# Side-chain swaps in a minibinder against RimP

The target was ribosome maturation factor RimP from Calditrichota.

Target sequence: MSLREKIVPLVEKACKRQGVILVDVEVKGDLKRPVYMVYADTEDGITLDQCVQLSRELQDEIDINEEFPVQYRIDVSSPGLDRPLVKDFQFRKNIGRNLKVKYKADELTETVSGKLVRFDDNELELADKKKRMIINRQDIIEAKIKLQW

Starting binder sequence: GIARVETEYGDLVVVLEVDEDGRIMAYTAQDEDENELELSINAAANAVLVVDPDGELDEVEVPLDQILAQ

The two are predicted to dock like this:
């Protein structure tokens, strides 16, 4: 099993106990000194203390387990603006934000931008000025927050 | 707070704002060209790490006490 496959169960358990939602886990760096990148969030917004406590719990779990390298680093992050929205809570917390959505239209890929006004299991609705666009969620390739300065 | 960090690749702007309940209200980092960089919390170092998601730039460490004091 890869290091990622071995650590995912520990991360899932820790997230459940801390009341946070696991978004993703990546393992980077040298296999002798891996960096475990844990992406976590909550519907109301993850706190700095939750990030710290999640990190400490994972550290404790790894330290007692002989399957993992002795030297390592744990980084805990909320998904940045540059990461795709995937889970329903990510869309829910970002209602009112501008998104950039890449989706499949027949055999082509198209990209549109607009304010997220609504979503459900089937559809995502964007508003751009006076226009509304509905995109089937099954056609979405990627949705990201569009930065505005 | 906001921290400006000098690097060999230029200045970075790192933002970490928390509210009175400790919720992260702003969490972003940008280089001089306004390219988004990735942030993470390293509890052992008591710091925010700024990481280029494409791996082109070296990691930058910003102590939490430095960025929260801004």
């Amino acid at each position: 099993m890869s290091l990622r496959e071995k650590i995912v169960p520990l991360v899932e358990k820790a997230c459940k106990r801390q009341g946070v939602i696991l978004v993703d886990v990546e393992v980077k760096g040298d296999l002798k000194r891996p960096v475990y990148m844990v992406y976590a969030d909550t519907e109301d917004g993850i706190t700095l203390d939750q990030c710290v406590q999640l990190s400490r719990e994972l550290q404790d779990e790894i330290d007692i387990n002989e399957e993992f390298p002795v030297q390592y680093r744990i980084d805990v992050s909320s998904p940045g603006l540059d990461r795709p929205l995937v889970k329903d809570f990510q869309f829910r917390k970002n209602i009112g934000r501008n998104l950039k959505v890449k989706y499949k239209a027949d055999e082509l890929t198209e990209t549109v931008s607009g304010k997220l006004v609504r979503f459900d299991d089937n559809e995502l609705e964007l508003a751009d000025k006076k226009k509304r666009m509905i995109i089937n969620r099954q056609d979405i390739i990627e949705a990201k927050i569009k930065l505005q300065w | 707070g906001i921290a400006r960090v000098e690097t060999e690749y230029g200045d970075l702007v790192v933002v970490l704002e928390v509210d009175e309940d400790g919720r992260i209200m702003a969490y972003t980092a940008q280089d001089e060209d306004e390219n988004e960089l990735e942030l993470s919390i390293n509890a052992a170092a008591n710091a925010v790490l700024v990481v280029d998601p494409d791996g082109e730039l070296d990691e930058v460490e910003v102590p939490l006490d430095q960025i929260l004091a801004q």

None of these binders was made or assayed; all structures and binding effects were computed.

## Round 1: Leu39Val + Val51Phe

The binder's Leu39, on strand 4, hydrogen-bonded through its backbone to target Ser77, while its loop residue Val51 had no steady partner. The double mutant looked like an improvement in predicted binding and became the parent. Val39 only grazed the target, but Phe51 lay against target Met37. Aromatic rings pair well with methionine, which may have helped, although neither swap was tried alone.

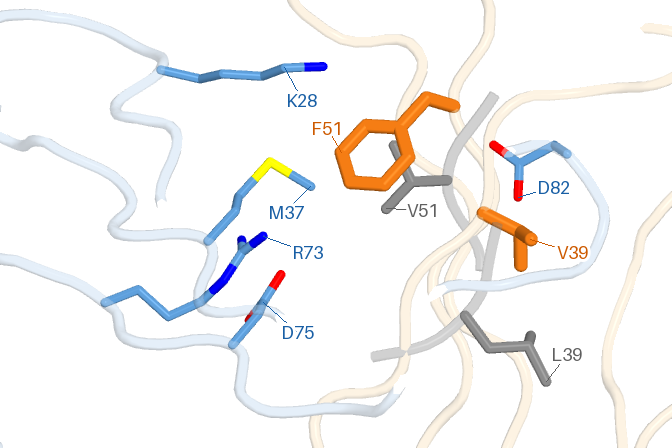
Val51Phe and Leu39Val, old side chains gray and new orange, with target residues including Met37 and Asp82 in blue. Each close-up shows one of several predicted models, with close polar atoms joined by dashes; the text goes by what most predictions agree on, which may be fewer bonds.

## Round 2: Arg23Trp + Phe51Tyr

In the binder's loops, Arg23 hydrogen-bonded to the backbone of target Asp44, and Phe51 touched target Met37. The change sharply decreased predicted affinity. Trp23 spread along target residues Asp44 to Thr47 and Tyr51 kept the methionine contact, but the binder shifted, perhaps to accommodate the bulky indole.

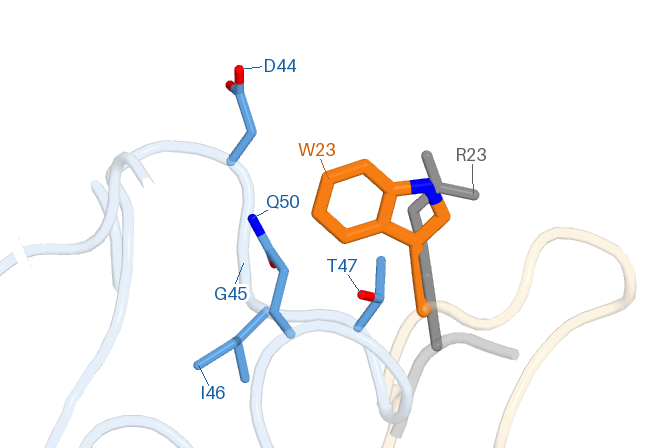
Arg23Trp with target Asp44, Gly45, Ile46 and Thr47.

## Round 3: Arg23Glu + Glu36Lys

Binder Arg23 rested on target Asp44, while loop residue Glu36 touched target Asp82 and formed a salt bridge with target Lys144. Introducing both charge reversals greatly lowered predicted affinity. No reliable complex emerged, possibly because each new side chain would have faced a like charge.

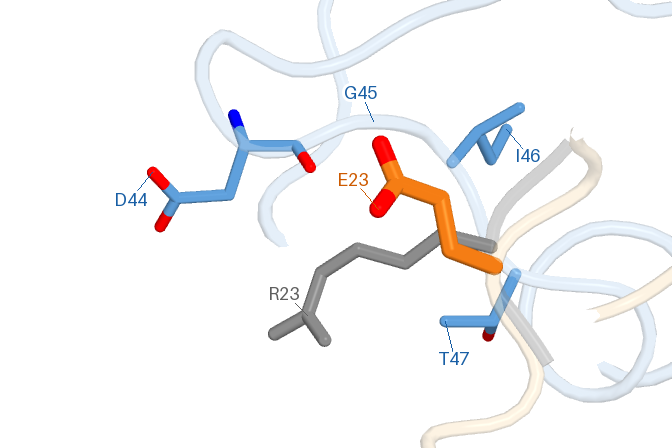
Arg23Glu with target residues Asp44 to Thr47.

## Round 4: Ile41Leu

Ile41, on binder strand 4, leaned against target Ser77. The swap left the modelled hold looser than the parent's. Leu41 added contact with target Cys51 and backbone hydrogen bonds to target Val76 and Ser77, so its own contacts did not explain the decline.

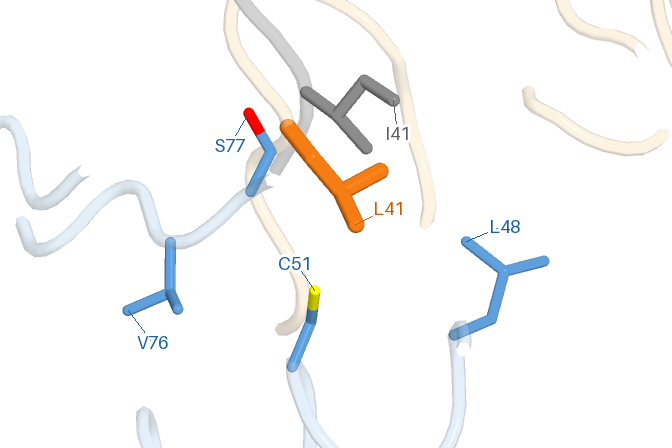
Ile41Leu with target Leu48, Cys51, Val76 and Ser77.

## Round 5: Ile24Tyr + Tyr27Thr

The binder's loop residue Ile24 paired backbones with target Ile46 and touched target Leu48. Its Tyr27, on strand 3, lay hydrogen-bonded along the target's Ser77 to Leu81 loop. The swaps were predicted to be strongly destabilizing for binding. The binder could not be placed with confidence; crowding at position 24 and lost loop coverage were both plausible causes.

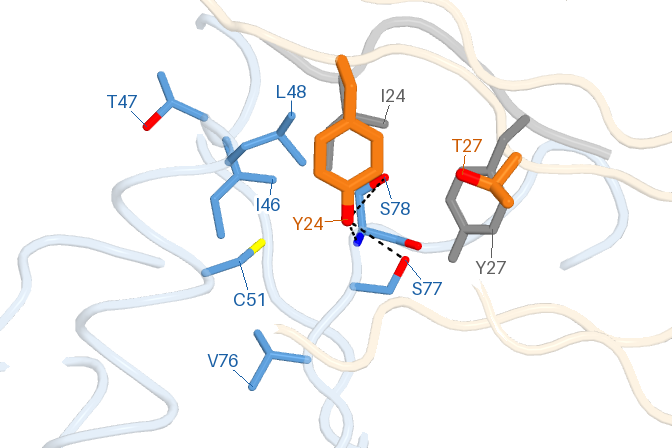
Ile24Tyr and Tyr27Thr with target Ile46, Leu48, Ser77 and Ser78.

## Round 6: Val39Asn

Val39, on binder strand 4, only brushed target Tyr39 and Asp82. The variant's predicted grip loosened drastically, and no dependable pose was found. Since leucine and valine had both allowed docking, the strand may have needed a nonpolar residue here to keep its shape.

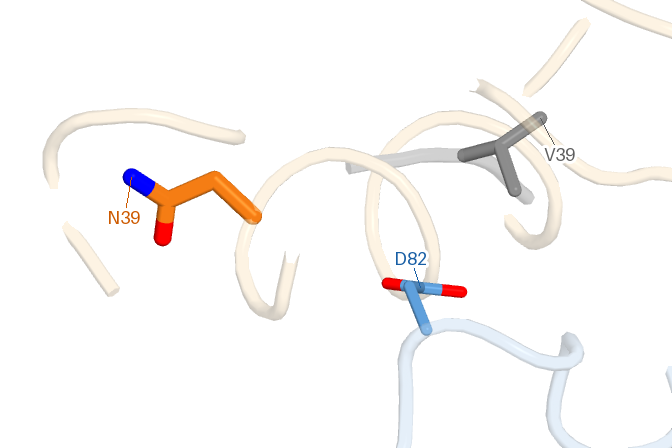
Val39Asn, laid onto the parent's pose, with target Asp82.

## Round 7: Leu64Phe

Leu64, on the binder's helix, met target Leu48. In the prediction, the mutant looked like a step backward. Phe64 kept that contact, but binder Val18 lost it, and binder Tyr27 lost its backbone bond to target Leu81. The larger ring probably disturbed the surrounding fit.

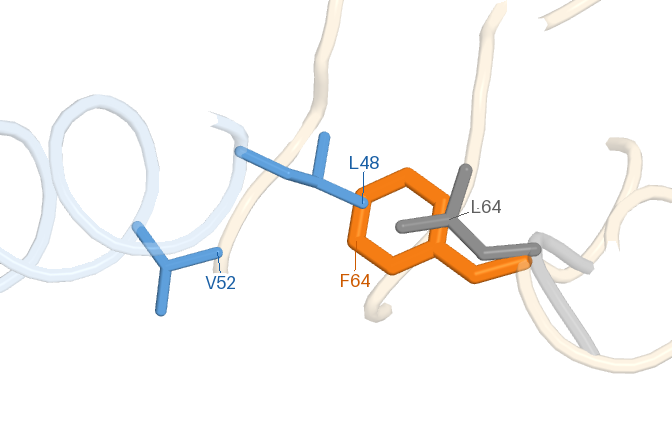
Leu64Phe with target Leu48 and Val52, the parent laid onto the new pose.

## Round 8: Met25Asp + Asn42Arg

Met25, on binder strand 3, bonded through its backbone to target Arg97, and Asn42, on strand 4, hydrogen-bonded to target Asp75. The change decreased computed affinity severely, leaving no trustworthy pose. Although both new charges seemed complementary, the strands may not have tolerated losing methionine or fitting a long arginine.

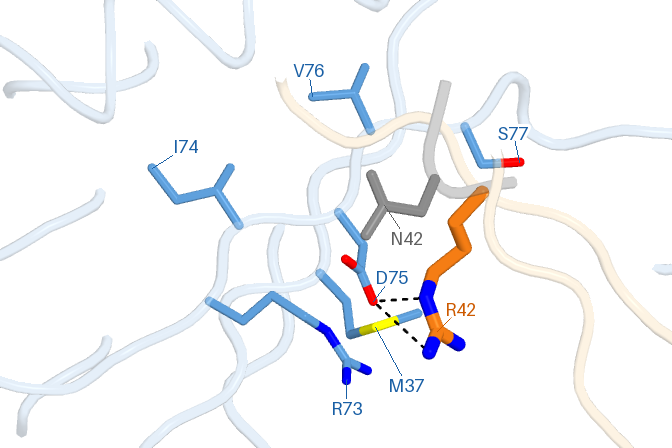
Asn42Arg with target Met37, Arg73 and Asp75.

## Round 9: Glu17Lys + Arg23Lys

Glu17, on binder strand 2, had no lasting contact, while Arg23 lay on target Asp44 and Gly45. Introducing the lysines lowered predicted affinity. Lys17 reached target Trp149, and Lys23 kept the hydrogen bond to target Asp44, leaving no evident cause for the loss.

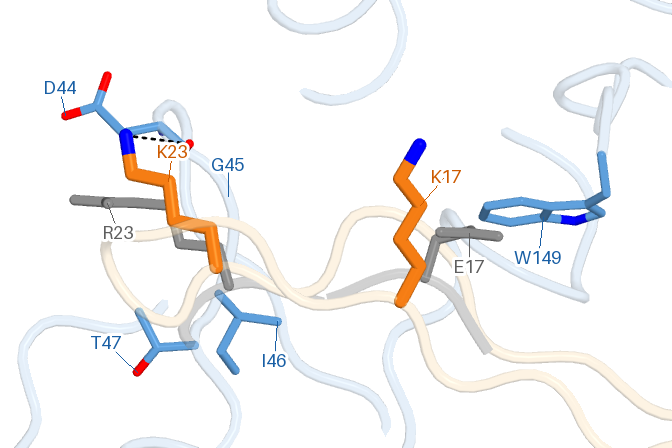
Arg23Lys and Glu17Lys with target Asp44, Thr47 and Trp149.

## Round 10: Ile24Leu + Ala44Gly

In the binder's loops, Ile24 sat against target Leu48, and Ala44 skimmed target Val52 and Ser55. The pair left the predicted hold looser. Leu24 preserved the old contacts and Gly44 made no steady ones, while the pose moved. Altered branching or a more flexible loop could have been responsible.

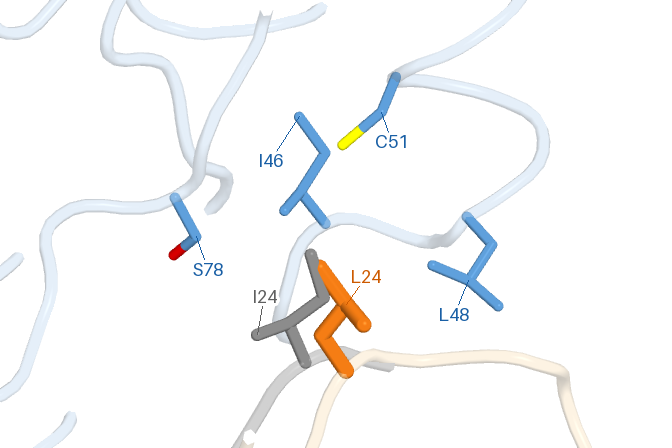
Ile24Leu with target Ile46, Leu48 and Cys51.

## Round 11: Tyr27Val + Glu38Tyr

Binder Tyr27 covered the target's Ser77 to Leu81 loop, and loop residue Glu38 formed a salt bridge with target Lys28, close to target Glu26. The computed verdict was that binding was destabilized. Val27 retained only the backbone bond to target Leu81, and Tyr38 hardly reached the target. Either loss may have mattered.

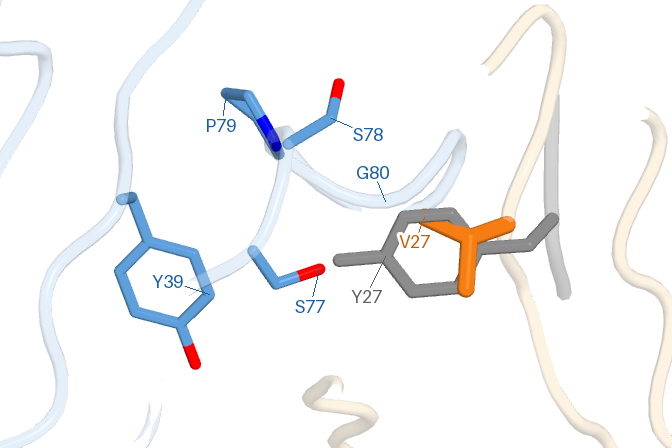
Tyr27Val with target Tyr39 and Ser77 to Gly80.

## Round 12: Val15Ala + Leu37Lys

Val15, on binder strand 2, touched target Trp149, and loop residue Leu37 grazed target Asp82. The modelled grip neither tightened nor loosened appreciably, and the parent was kept. Both new residues made much the same contacts, suggesting tolerant positions.

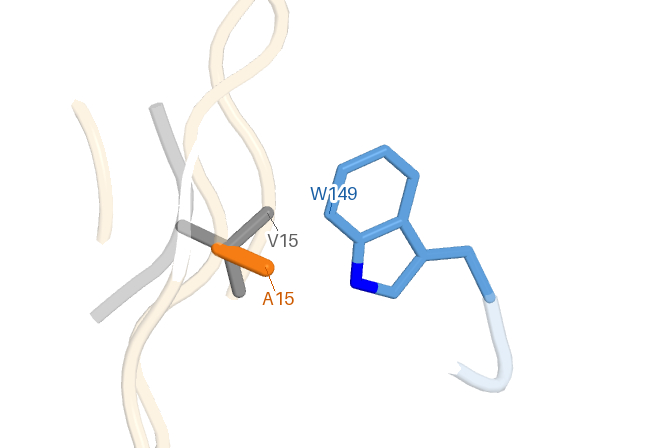
Val15Ala with target Trp149.

## Round 13: Tyr27Leu

Binder Tyr27 hydrogen-bonded to target Ser77 and the neighboring loop backbone. For predicted binding, the mutant looked like a wash, and tyrosine stayed. Leu27 made only glancing contact with target Ser77, so the tyrosine's bonds were apparently dispensable, or were offset by new contacts such as those with target Thr47.

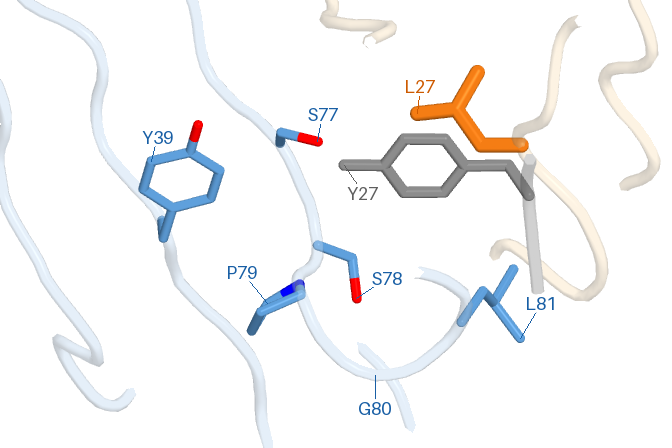
Tyr27Leu with target Tyr39 and Ser77 to Leu81.

## Round 14: Glu38Gln + Phe51Leu

Binder Glu38 sat near target Lys28 and Glu26, and binder Phe51 on target Met37. Introducing the pair kept predicted affinity about level, and it was not carried forward. Gln38 hydrogen-bonded to target Lys28, while Leu51 scarcely met the methionine. Relief of repulsion from target Glu26 may have balanced the lost salt bridge and packing.

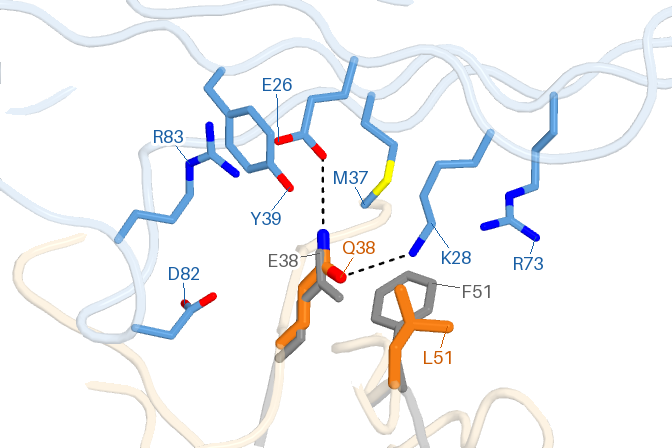
Glu38Gln and Phe51Leu with target Glu26, Lys28 and Met37.

## Round 15: Gly22Asp

Gly22, in a binder loop, shared a backbone hydrogen bond with target Leu48. The swap left the predicted hold tighter, and this variant became the parent. Asp22 kept the bond and also rested against that leucine. Extra contact or a less flexible loop may have helped, at least in this background.

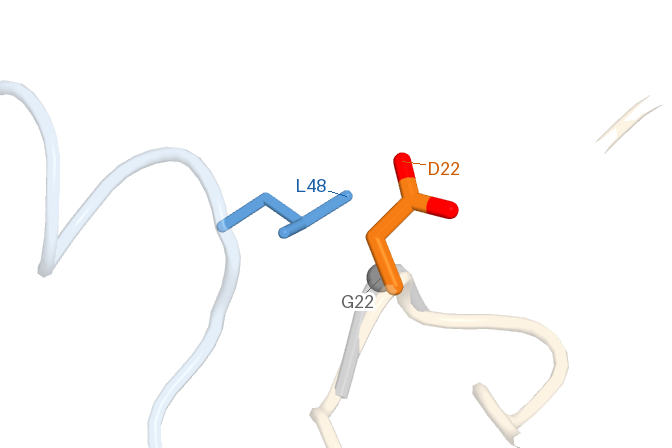
Gly22Asp with target Leu48.

## Round 16: Ala44Leu + Leu49Val

Binder Ala44 now touched target Val52, while Leu49, on strand 5, brushed target Arg73 and Asp75. The pair was computed to be strongly stabilizing for binding and was carried forward. Leu44 extended across Ser55, Arg56 and Gln59 of the target helix, whereas Val49 remained peripheral. Leucine can nestle against the carbon portions of polar side chains, a plausible source of the gain, though the swaps were not separated.

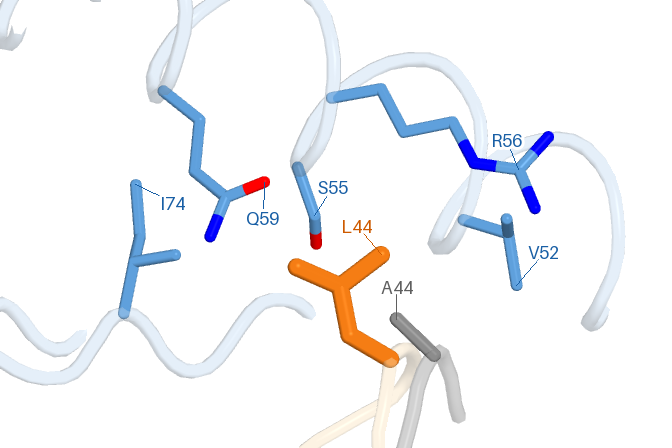
Ala44Leu with target Val52, Ser55, Arg56 and Gln59.

## Round 17: Tyr27Ala + Glu59Tyr

Binder Tyr27 still lined the target's Ser77 to Leu81 loop, and loop residue Glu59 formed a salt bridge with target Arg73. The predicted grip loosened. Neither new residue found a steady partner, and the pose shifted, probably reflecting lost bulk, lost charge pairing or both.

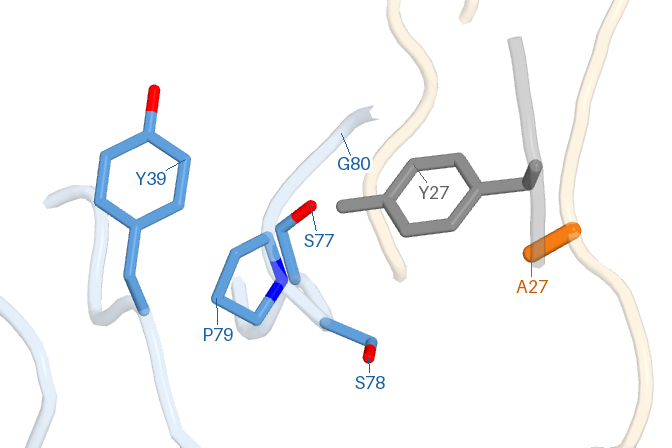
Tyr27Ala with target Tyr39 and Ser77 to Gly80.

## Round 18: Asp22Gly

Binder Asp22 touched target Leu48 and bonded to its backbone. The reversion looked about even in predicted binding, so aspartate stayed. Gly22 kept the backbone bond, and binder Val18 regained contact with that leucine. The aspartate's earlier advantage apparently depended on the surrounding sequence.

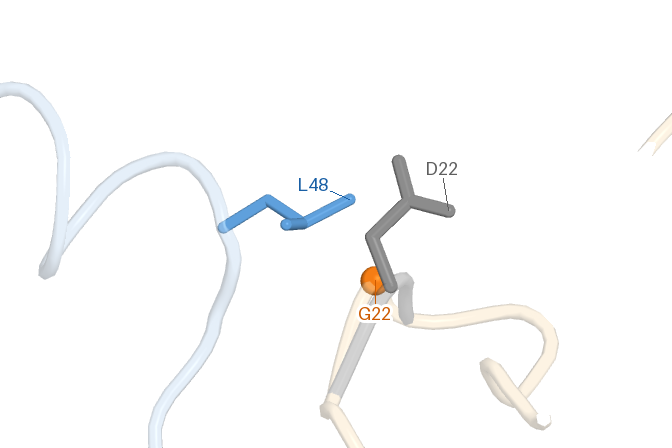
Asp22Gly with target Leu48.

## What RimP wanted from a binder

The best design came from round 16 and carried Gly22Asp + Leu39Val + Ala44Leu + Leu49Val + Val51Phe. Its interface was confidently modelled, and its predicted binding was far better than the start's.

Final binder sequence: GIARVETEYGDLVVVLEVDEDDRIMAYTAQDEDENELEVSINALANAVVVFDPDGELDEVEVPLDQILAQ

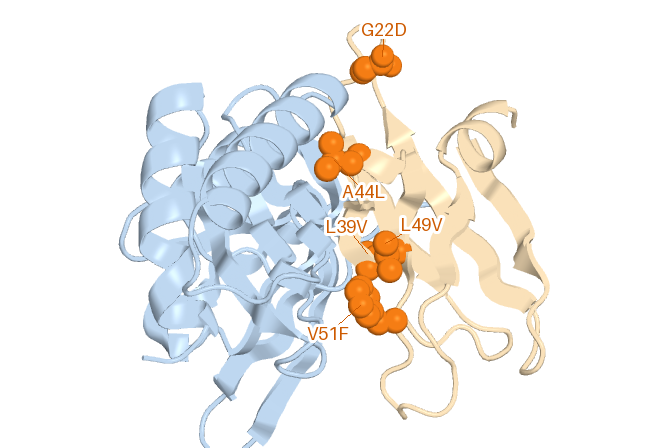
The final complex, with the target pale blue, the binder pale orange and side chains that differ from the start as orange spheres.

The modelled interface rested on backbone pairing from binder positions 22, 24, 27 and 41 to target Leu48, Ile46, Leu81 and Val76, respectively. On that frame, the predictions favored isoleucine at 24 and 41, tyrosine or leucine at 27, and leucine at 64, while 22 finally accepted aspartate or glycine. They also favored, as parts of paired swaps, leucine at 44 against the target helix, valine at 39, and phenylalanine at 51 near target Met37, where leucine was tolerated alongside glutamine at 38.

Among polar binder residues, the predictions favored keeping Arg23, Glu36, Asn42 and Glu59, again on evidence from paired swaps. They disfavored asparagine at 39, leucine at 41 and phenylalanine at 64, along with combinations that reversed the charges at 23 and 36, added charges at 25 and 42, put aromatic rings at 23 or 24, or left a small side chain at 27.